# Side-chain changes in a nanobody against a molybdopterin synthase sulfur carrier subunit

Target, the molybdopterin synthase sulfur carrier subunit from Acidobacteriota: MPASTAKENIEIDLLFFGATADISGVRRVKRRVSPEIKVSKMLEQVLGEYPKLSTLKLLVSLNREYSTGHEIIHDNDELAIFTAVSGG

Starting nanobody: QVQLQESGGGLVQAGGSLRLSCAASGTIDNILVMGWYRQAPGKERELVAGILASGSTFYADSVKSRFTISRDNAKNTVYLQMNSLKPEDTAVYYCAAKQWGIFVEPYWGQGTQVTVSS

Here is the predicted structure of the unmutated complex.
């Protein structure tokens, strides 16, 4: 029984809409990310890649449900990043 | 929510250096990125530098190699070391933090003036 099987990266879909798509230049992109990554950690990486998103008020959903940032992302999940219209 | 206090701005000759500080207080959990933006008269606020919670950094092309962002986690403070300053670096510099509350949104300091004379 192997006790040392390394966990492999997972693949997820990042989705961008409206202003967030204008900034990222894409509407949907696949990303390979660490297994068991939290939504907040994934968003941190997105903000590093697309720094102009940092000026926007954002909502984030995981598999079409609004995220609190604490959820664990799994293989083939969808993470959507869009603007919070009029401060919510 | 987080509160941000900048310091370290001022008047400096071209070629000189300044170090800006931004102390974070209040609710400081769930900050994803901190950084610096600047705004010169008649221009849009633009990114200068940022540091992710992970410690990874990023810079605008115009300041790369001259400016260095760093963080002291014990003091909840982010610094911007600005070397080889040019007149075009003249602007109000704003500290910013991106924080996950109900929304993921930016919070801003009040800004500190940096003026670089030729």
């Amino acid at each position: 029984m192997p006790a040392s099987t390394a966990k492999e990266n997972i693949e997820i879909d990042l989705l961008f809409f409206g202003a967030t798509a204008d900034i990222s230049g894409v509407r949907r992109v696949k990303r390979r990310v660490s297994p068991e990554i939290k939504v907040s950690k994934m968003l941190e990486q997105v903000l590093g890649e697309y720094p102009k998103l940092s000026t926007l008020k954002l909502l984030v959903s995981l598999n079409r449900e609004y995220s609190t940032g604490h959820e664990i992302i799994h293989d083939n999940d969808e993470l959507a990043i869009f603007t919070a219209v009029s401060g919510g | 929510q987080v509160q941000l206090q900048e310091s370290g701005g001022g008047l400096v000759q071209a070629g000189g250096s300044l170090r800006l500080s931004c102390a974070a207080s209040g609710t400081i959990d769930n900050i994803l990125v901190m950084g610096w933006y600047r705004q010169a008269p008649g221009k849009e606020r633009e990114l200068v530098a940022g540091i992710l919670a992970s410690g990874s950094t990023f810079y605008a092309d115009s300041v790369k190699s001259r400016f260095t962002i760093s963080r002291d986690n014990a003091k909840n403070t982010v610094y911007l070391q600005m070397n080889s300053l040019k007149p075009e670096d003249t602007a109000v510099y704003y500290c910013a933090a991106k924080q996950w509350g109900i929304f993921v949104e930016p919070y801003w300091g009040q800004g500190t003036q940096v003026t670089v004379s030729s």

The site comprises helical target residues between Val39 and Thr55, the strand Leu58–Val60, and loop residues Leu56, Lys57, Ser67–Gly69 and Ala84. Numbering is sequential along each chain, and residues belong to the nanobody unless marked as the target's. All structures and binding effects here are computed, not measured. Each mutant is made from and compared with the reference, the best design so far.

## Pro106→His

Pro106, in CDR3, rests against target Thr55. Predicted binding after the change to histidine is much weaker. No reliable pose emerges, perhaps because the loop needs proline's backbone constraint.

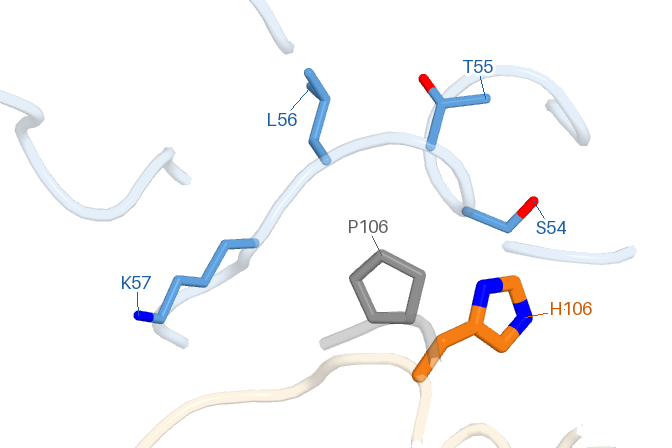
Pro106→His beside target Ser54–Lys57, with the old side chain gray, the new one orange and target residues blue. These views use one predicted model apiece and draw its polar contacts as dashes; the text counts only contacts that most of the models share.

## Met34→Thr

Met34, in CDR1, has no persistent target contact. Introduced into the reference, threonine produces a predicted gain in binding. It makes no persistent contact either, so the interface does not explain the result. This mutant becomes the reference.

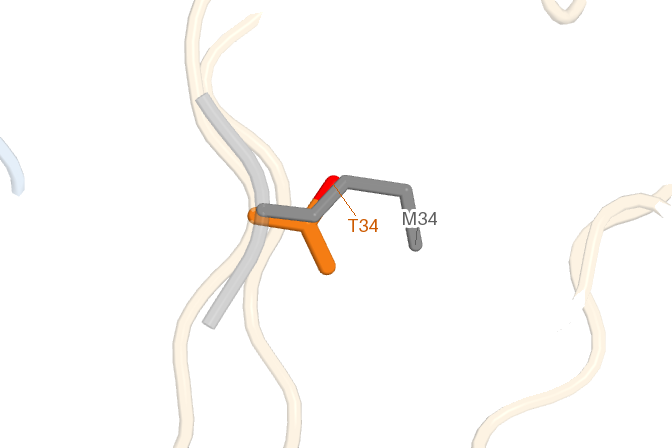
Met34→Thr, with no target residue near enough to draw.

## Trp100→Asn

Trp100, in CDR3, packs against target Val39, Ser40, Leu43, Val60 and Ser67–Gly69. For this binder, asparagine greatly hinders modelled binding. The complex has no dependable pose; a small polar amide probably cannot fill the largely nonpolar space occupied by the indole.

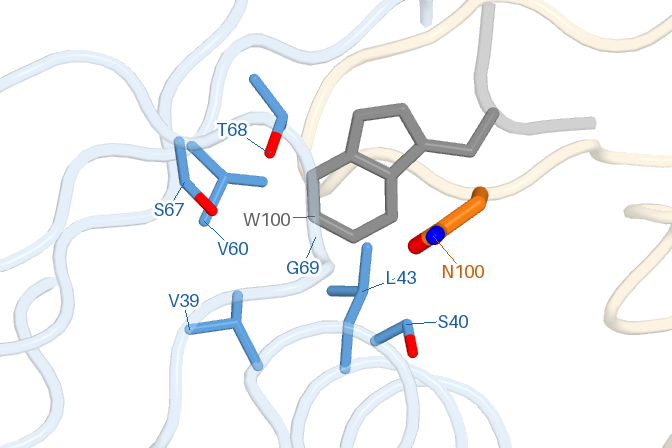
Trp100→Asn, laid onto the earlier pose, among target Val39, Leu43, Val60 and Ser67–Gly69.

## Leu52→Val and Pro106→Gly

Leu52, in CDR2, lies against target Glu44 and Gly48, and Pro106 against target Thr55. Binding after both changes is expected to be far weaker. The pose is uncertain. Valine shortens one contact residue and glycine may loosen CDR3, but their effects cannot be separated.

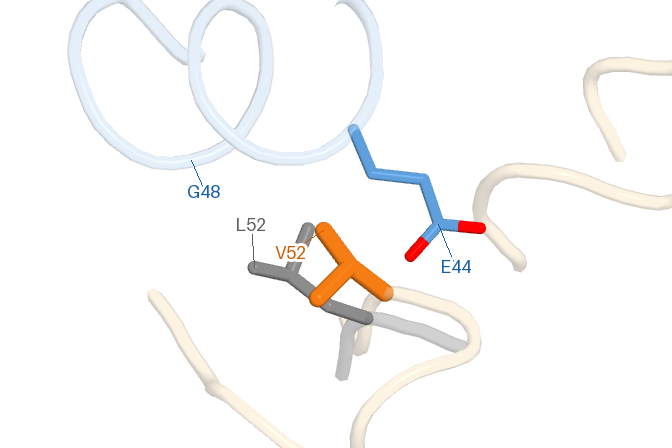
Leu52→Val near target Glu44 and Gly48.

## Phe103→Tyr and Glu105→Gln

In CDR3, Phe103 touches target Lys57, Leu59 and Ala84, while Glu105 touches the same lysine. Together, tyrosine and glutamine produce a computed gain in binding. Both keep these partners, so the contacts do not show whether the added hydroxyl or the removed charge matters. Both changes enter the reference.

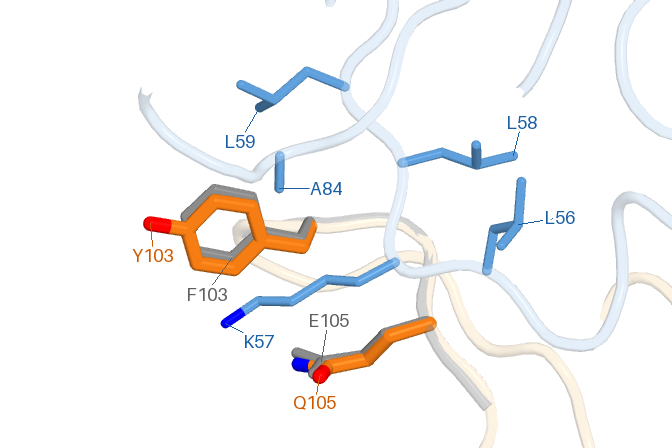
Phe103→Tyr and Glu105→Gln beside target Lys57, Leu59 and Ala84.

## Ala53→Leu and Pro106→Ala

The backbone of Ala53, in CDR2, hydrogen-bonds to target Glu44, and Pro106 meets target Thr55. This pair of changes severely hinders predicted binding. No convincing pose is found. Leucine might crowd the helix, but losing proline could also be responsible.

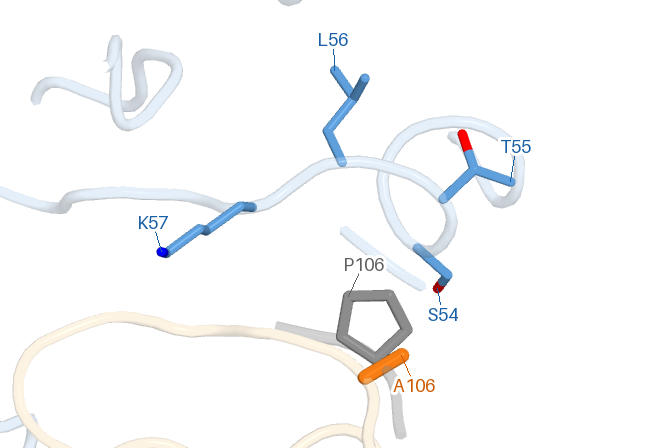
Pro106→Ala near target Ser54–Lys57.

## Phe58→Tyr and Ile102→Asp

Phe58, in CDR2, packs on target Pro51, whereas Ile102, in CDR3, only grazes target Leu59. Modelled binding after the two changes is stronger. Tyr58 covers target Gly48 as well as Pro51, and Asp102 remains peripheral. Broader ring contact or the removal of an exposed hydrophobic group could contribute. Both changes are carried forward.

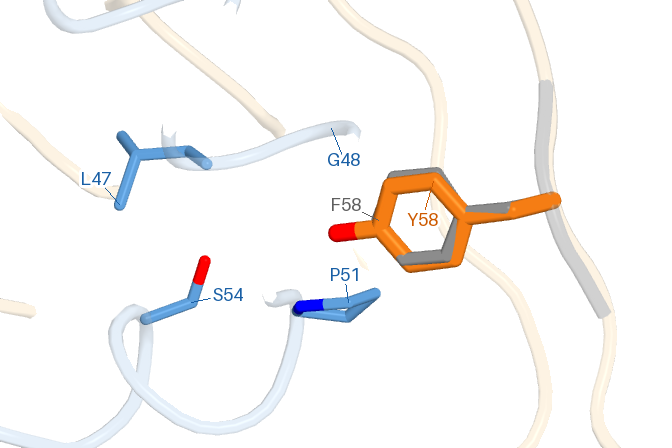
Phe58→Tyr near target Leu47, Gly48, Pro51 and Ser54.

## Pro106→Ala

Pro106, still against target Thr55, is here replaced alone. Introduced into the reference, alanine produces a large predicted loss in binding. Ala106 merely brushes target Ser54; Tyr37 and Trp108 lose target Thr55, and Lys98 loses target Leu58. Proline therefore seems to organize its neighbors, and its removal may suffice to explain the earlier result with Ala53→Leu.

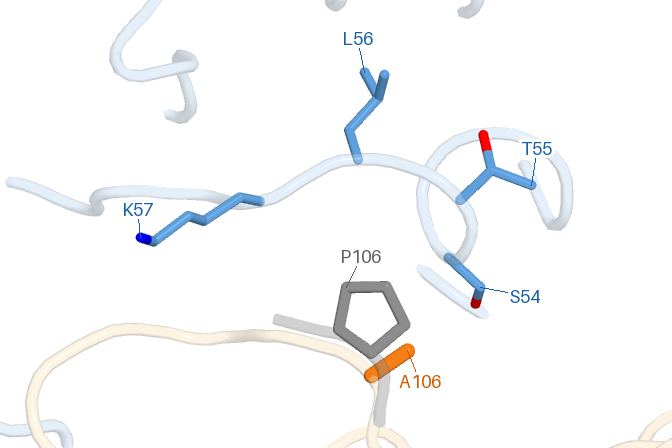
Pro106→Ala beside target Ser54–Lys57.

## Ser54→Tyr and Tyr103→Met

Ser54, in CDR2, hydrogen-bonds to target Glu44 through both backbone and side chain, while Tyr103 contacts target Lys57, Leu59 and Ala84. For this binder, the pair strongly hinders computed binding. Tyr54 packs on target Lys41 and Glu44 but keeps only the backbone bond. Met103 retains its partners, and Trp100 loses a hydrogen bond to the backbone of target Thr68. Either the lost bonds or the missing ring at 103 could be costly.

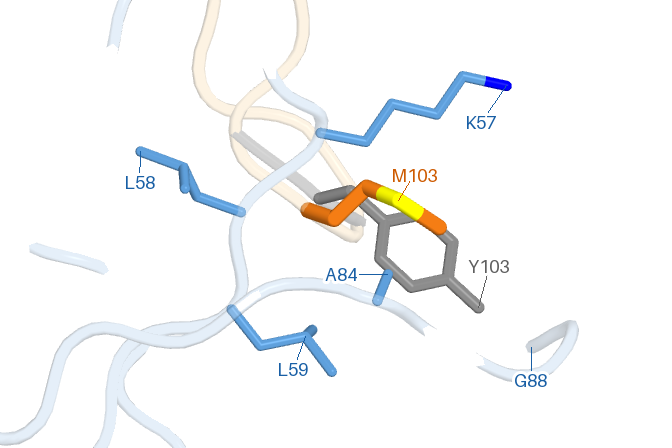
Tyr103→Met near target Lys57, Leu59 and Ala84.

## Pro106→Ser

Serine replaces the proline that packs on target Thr55. Predicted binding after this change is weaker. Ser106 scarcely reaches target Leu56. New contacts appear, including a hydrogen bond from Tyr37 to target Ser54, but Leu52 and Tyr58 leave target Gly48 and Ala53 loses its bond to target Glu44. The nanobody apparently shifts at the expense of CDR2.

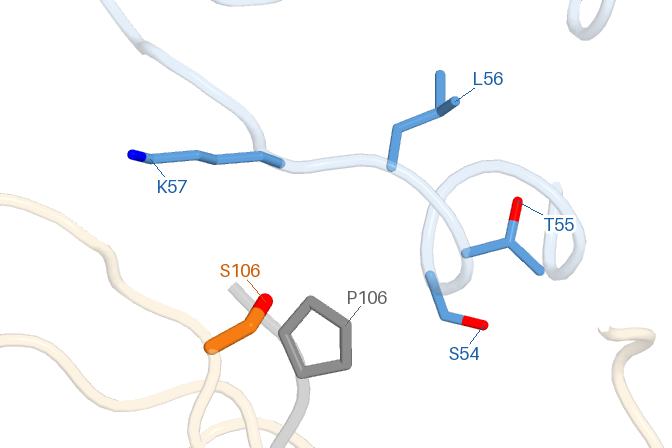
Pro106→Ser beside target Ser54–Lys57.

## Gln105→Asn

Gln105 lies along target Lys57. Introduced into the reference, asparagine produces an expected loss in binding. It still touches the lysine, and Val104 and Pro106 gain contacts with target Leu58 and Leu56, respectively. The contacts offer no clear cause, though the shorter side chain may fit less well.

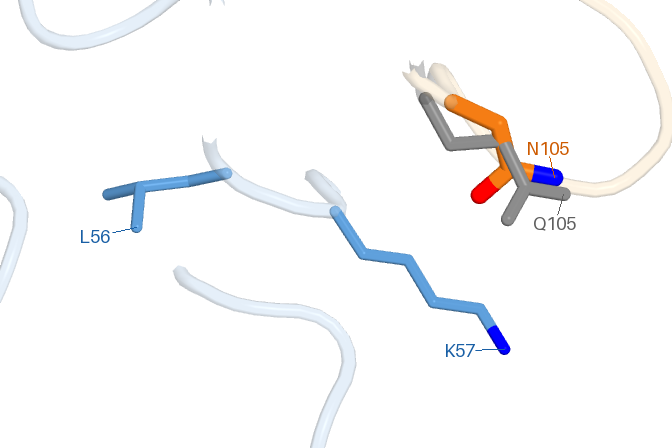
Gln105→Asn near target Leu56 and Lys57.

## Gln105→Asp

Aspartate replaces the same glutamine beside target Lys57. For this binder, the change hinders predicted binding. Asp105 forms a salt bridge with the lysine, while Trp100 loses its bond to target Thr68. Since asparagine also fares worse, side-chain length may matter more here than complementary charge.

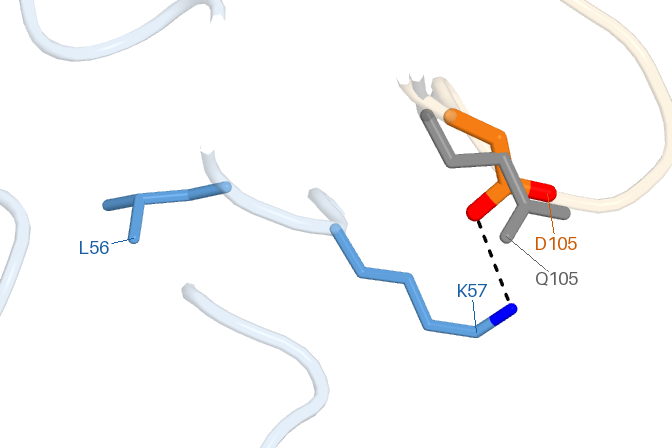
Gln105→Asp near target Leu56 and Lys57.

## Leu52→Trp and Tyr58→Gln

Leu52 touches target Glu44 and Gly48, and Tyr58 covers target Gly48 and Pro51. Computed binding after both changes is much weaker. Trp52 packs on target Glu44 and Leu47, Gln58 hardly meets target Pro51, and Ala53 and Ser54 lose their backbone bonds to target Glu44. The bulky indole may displace CDR2, although the missing ring at 58 could matter as much.

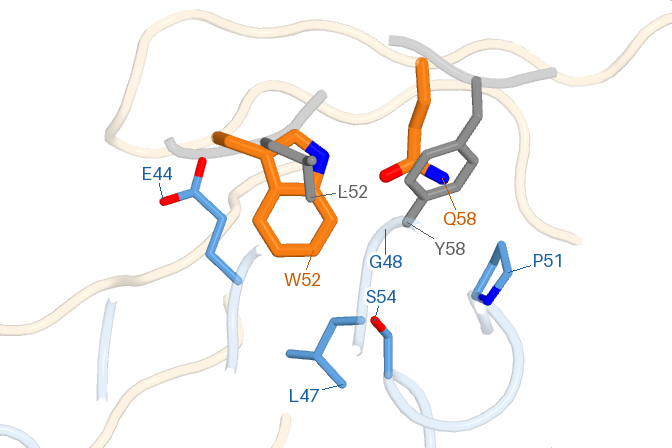
Leu52→Trp and Tyr58→Gln around target Glu44, Leu47, Gly48 and Pro51.

## Lys98→Val

Lys98, in CDR3, packs on target Leu47, Ser54 and Leu58 and hydrogen-bonds to the backbone of target Leu53, Ser54 and Leu56. Introduced into the reference, valine produces a predicted gain in binding. Val98 touches only target Ser54, while Trp100 loses its bond to target Thr68 and Trp108 leaves target Thr55. Lost contacts do not explain a gain; possibly the lysine's bonds did not repay the cost of burying its charge. Valine is retained.

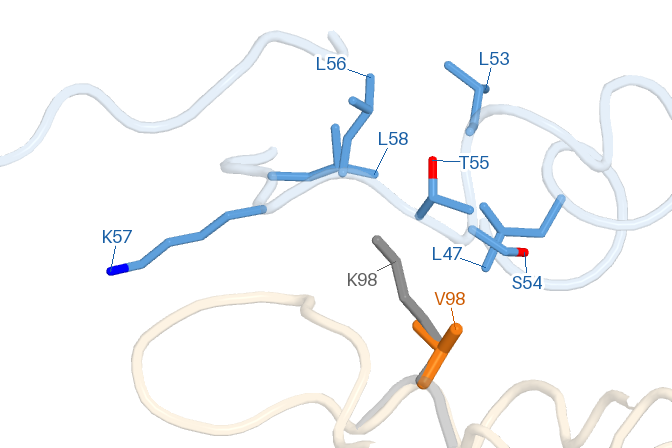
Lys98→Val near target Leu47 and Leu53–Leu58.

## Val98→Phe and Gln105→Asn

Val98 sits against target Ser54, and Gln105 against target Lys57. For this binder, the two changes greatly hinder modelled binding. Both keep their partners, and Tyr37 gains a hydrogen bond to target Ser54. Asparagine alone caused a smaller loss in an earlier reference, so phenylalanine may add crowding, though it is not tested separately.

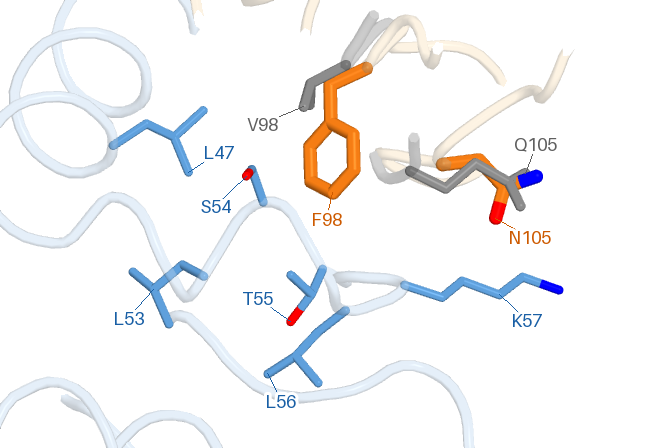
Val98→Phe and Gln105→Asn near target Leu47, Ser54 and Lys57.

## Leu32→Ala

Leu32, in CDR1, packs against target Leu43 and Leu47. Predicted binding after the change to alanine is far weaker. Ala32 only skims target Glu44 and Leu47, and Trp100 loses contact with target Ser67. A methyl group probably leaves this hydrophobic face of the helix poorly covered.

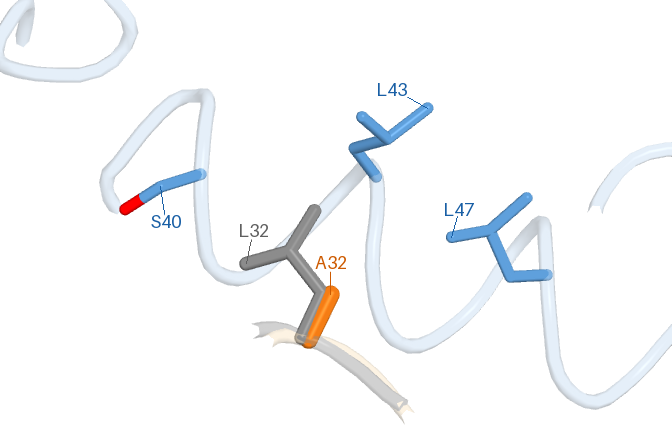
Leu32→Ala facing target Ser40, Leu43 and Leu47.

## Tyr58→Trp

Tyr58 lies over target Gly48 and Pro51. Introduced into the reference, tryptophan produces essentially no net change in computed binding. Trp58 keeps only the proline contact, suggesting that either ring serves there. The reference keeps tyrosine.

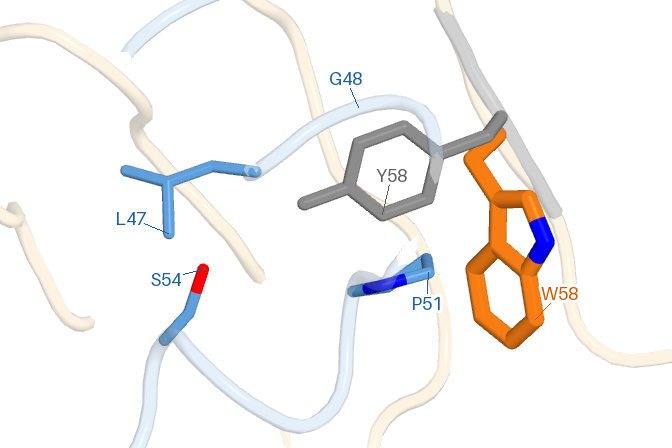
Tyr58→Trp near target Gly48 and Pro51.

## Asp102→Trp and Pro106→Arg

Asp102 has marginal contact with target Leu59, and Pro106 rests on target Thr55. For this binder, the pair sharply hinders predicted binding. Trp102 finds no lasting partner. Arg106 packs on target Ser54 and Thr55 and hydrogen-bonds to the serine's backbone, but Tyr37 loses target Thr55. The result fits the other proline replacements, without excluding a cost from tryptophan.

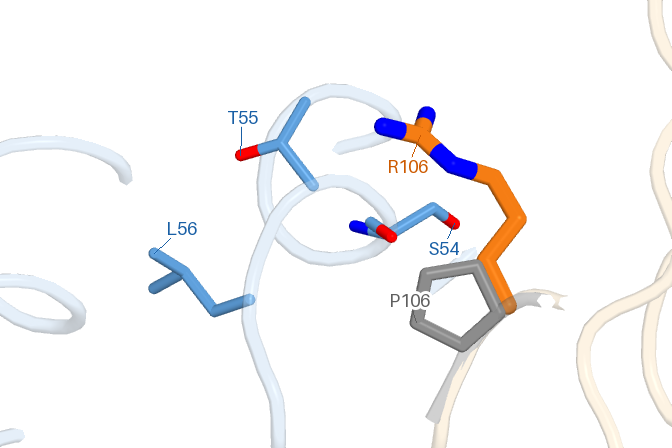
Pro106→Arg beside target Ser54, Thr55 and Leu56.

## The resulting design

The best design carries Met34→Thr, Phe58→Tyr, Lys98→Val, Ile102→Asp, Phe103→Tyr and Glu105→Gln. It is predicted to bind far better than the starting nanobody, with a confidently modelled interface.

Final sequence: QVQLQESGGGLVQAGGSLRLSCAASGTIDNILVTGWYRQAPGKERELVAGILASGSTYYADSVKSRFTISRDNAKNTVYLQMNSLKPEDTAVYYCAAVQWGDYVQPYWGQGTQVTVSS

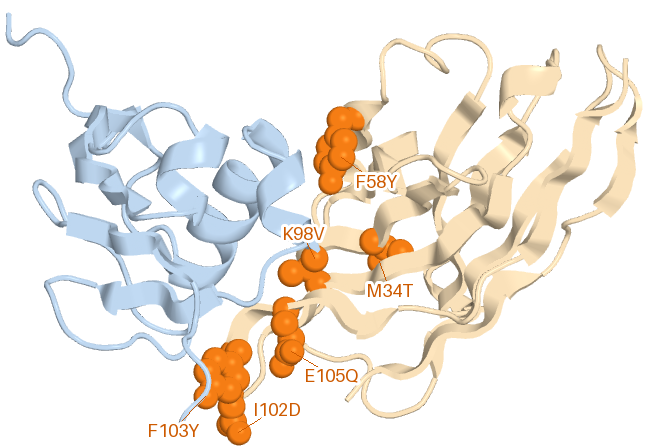
The final complex, with the target pale blue, the nanobody pale orange and the changed side chains as orange spheres.

## What the target asks of a binder

The predictions favor substantial hydrophobic side chains around target Leu43: Trp100 reaching toward target Val39 and Val60, and Leu32 extending to target Leu47. They also favor a rigid Pro106 at target Thr55, since every mutant lacking it fares worse.

The favored CDR2 has Leu52 against the helix, Ala53 and Ser54 hydrogen-bonded to target Glu44, and an aromatic residue at 58 over target Pro51, although positions 52–54 are changed only in pairs with other sites. Along the target strand, Val104 pairs its backbone with target Leu58, Tyr103 covers target Leu59 and Ala84, and glutamine at 105 suits target Lys57. Valine is preferred to lysine at 98, and threonine to methionine at 34, away from the target.

The predictions argue against shrinking residues 32, 100 or 105, replacing Pro106 and, less certainly, adding bulk at 52, 54 or 98. An extra salt bridge or hydrogen bond does not by itself ensure better predicted binding at this site.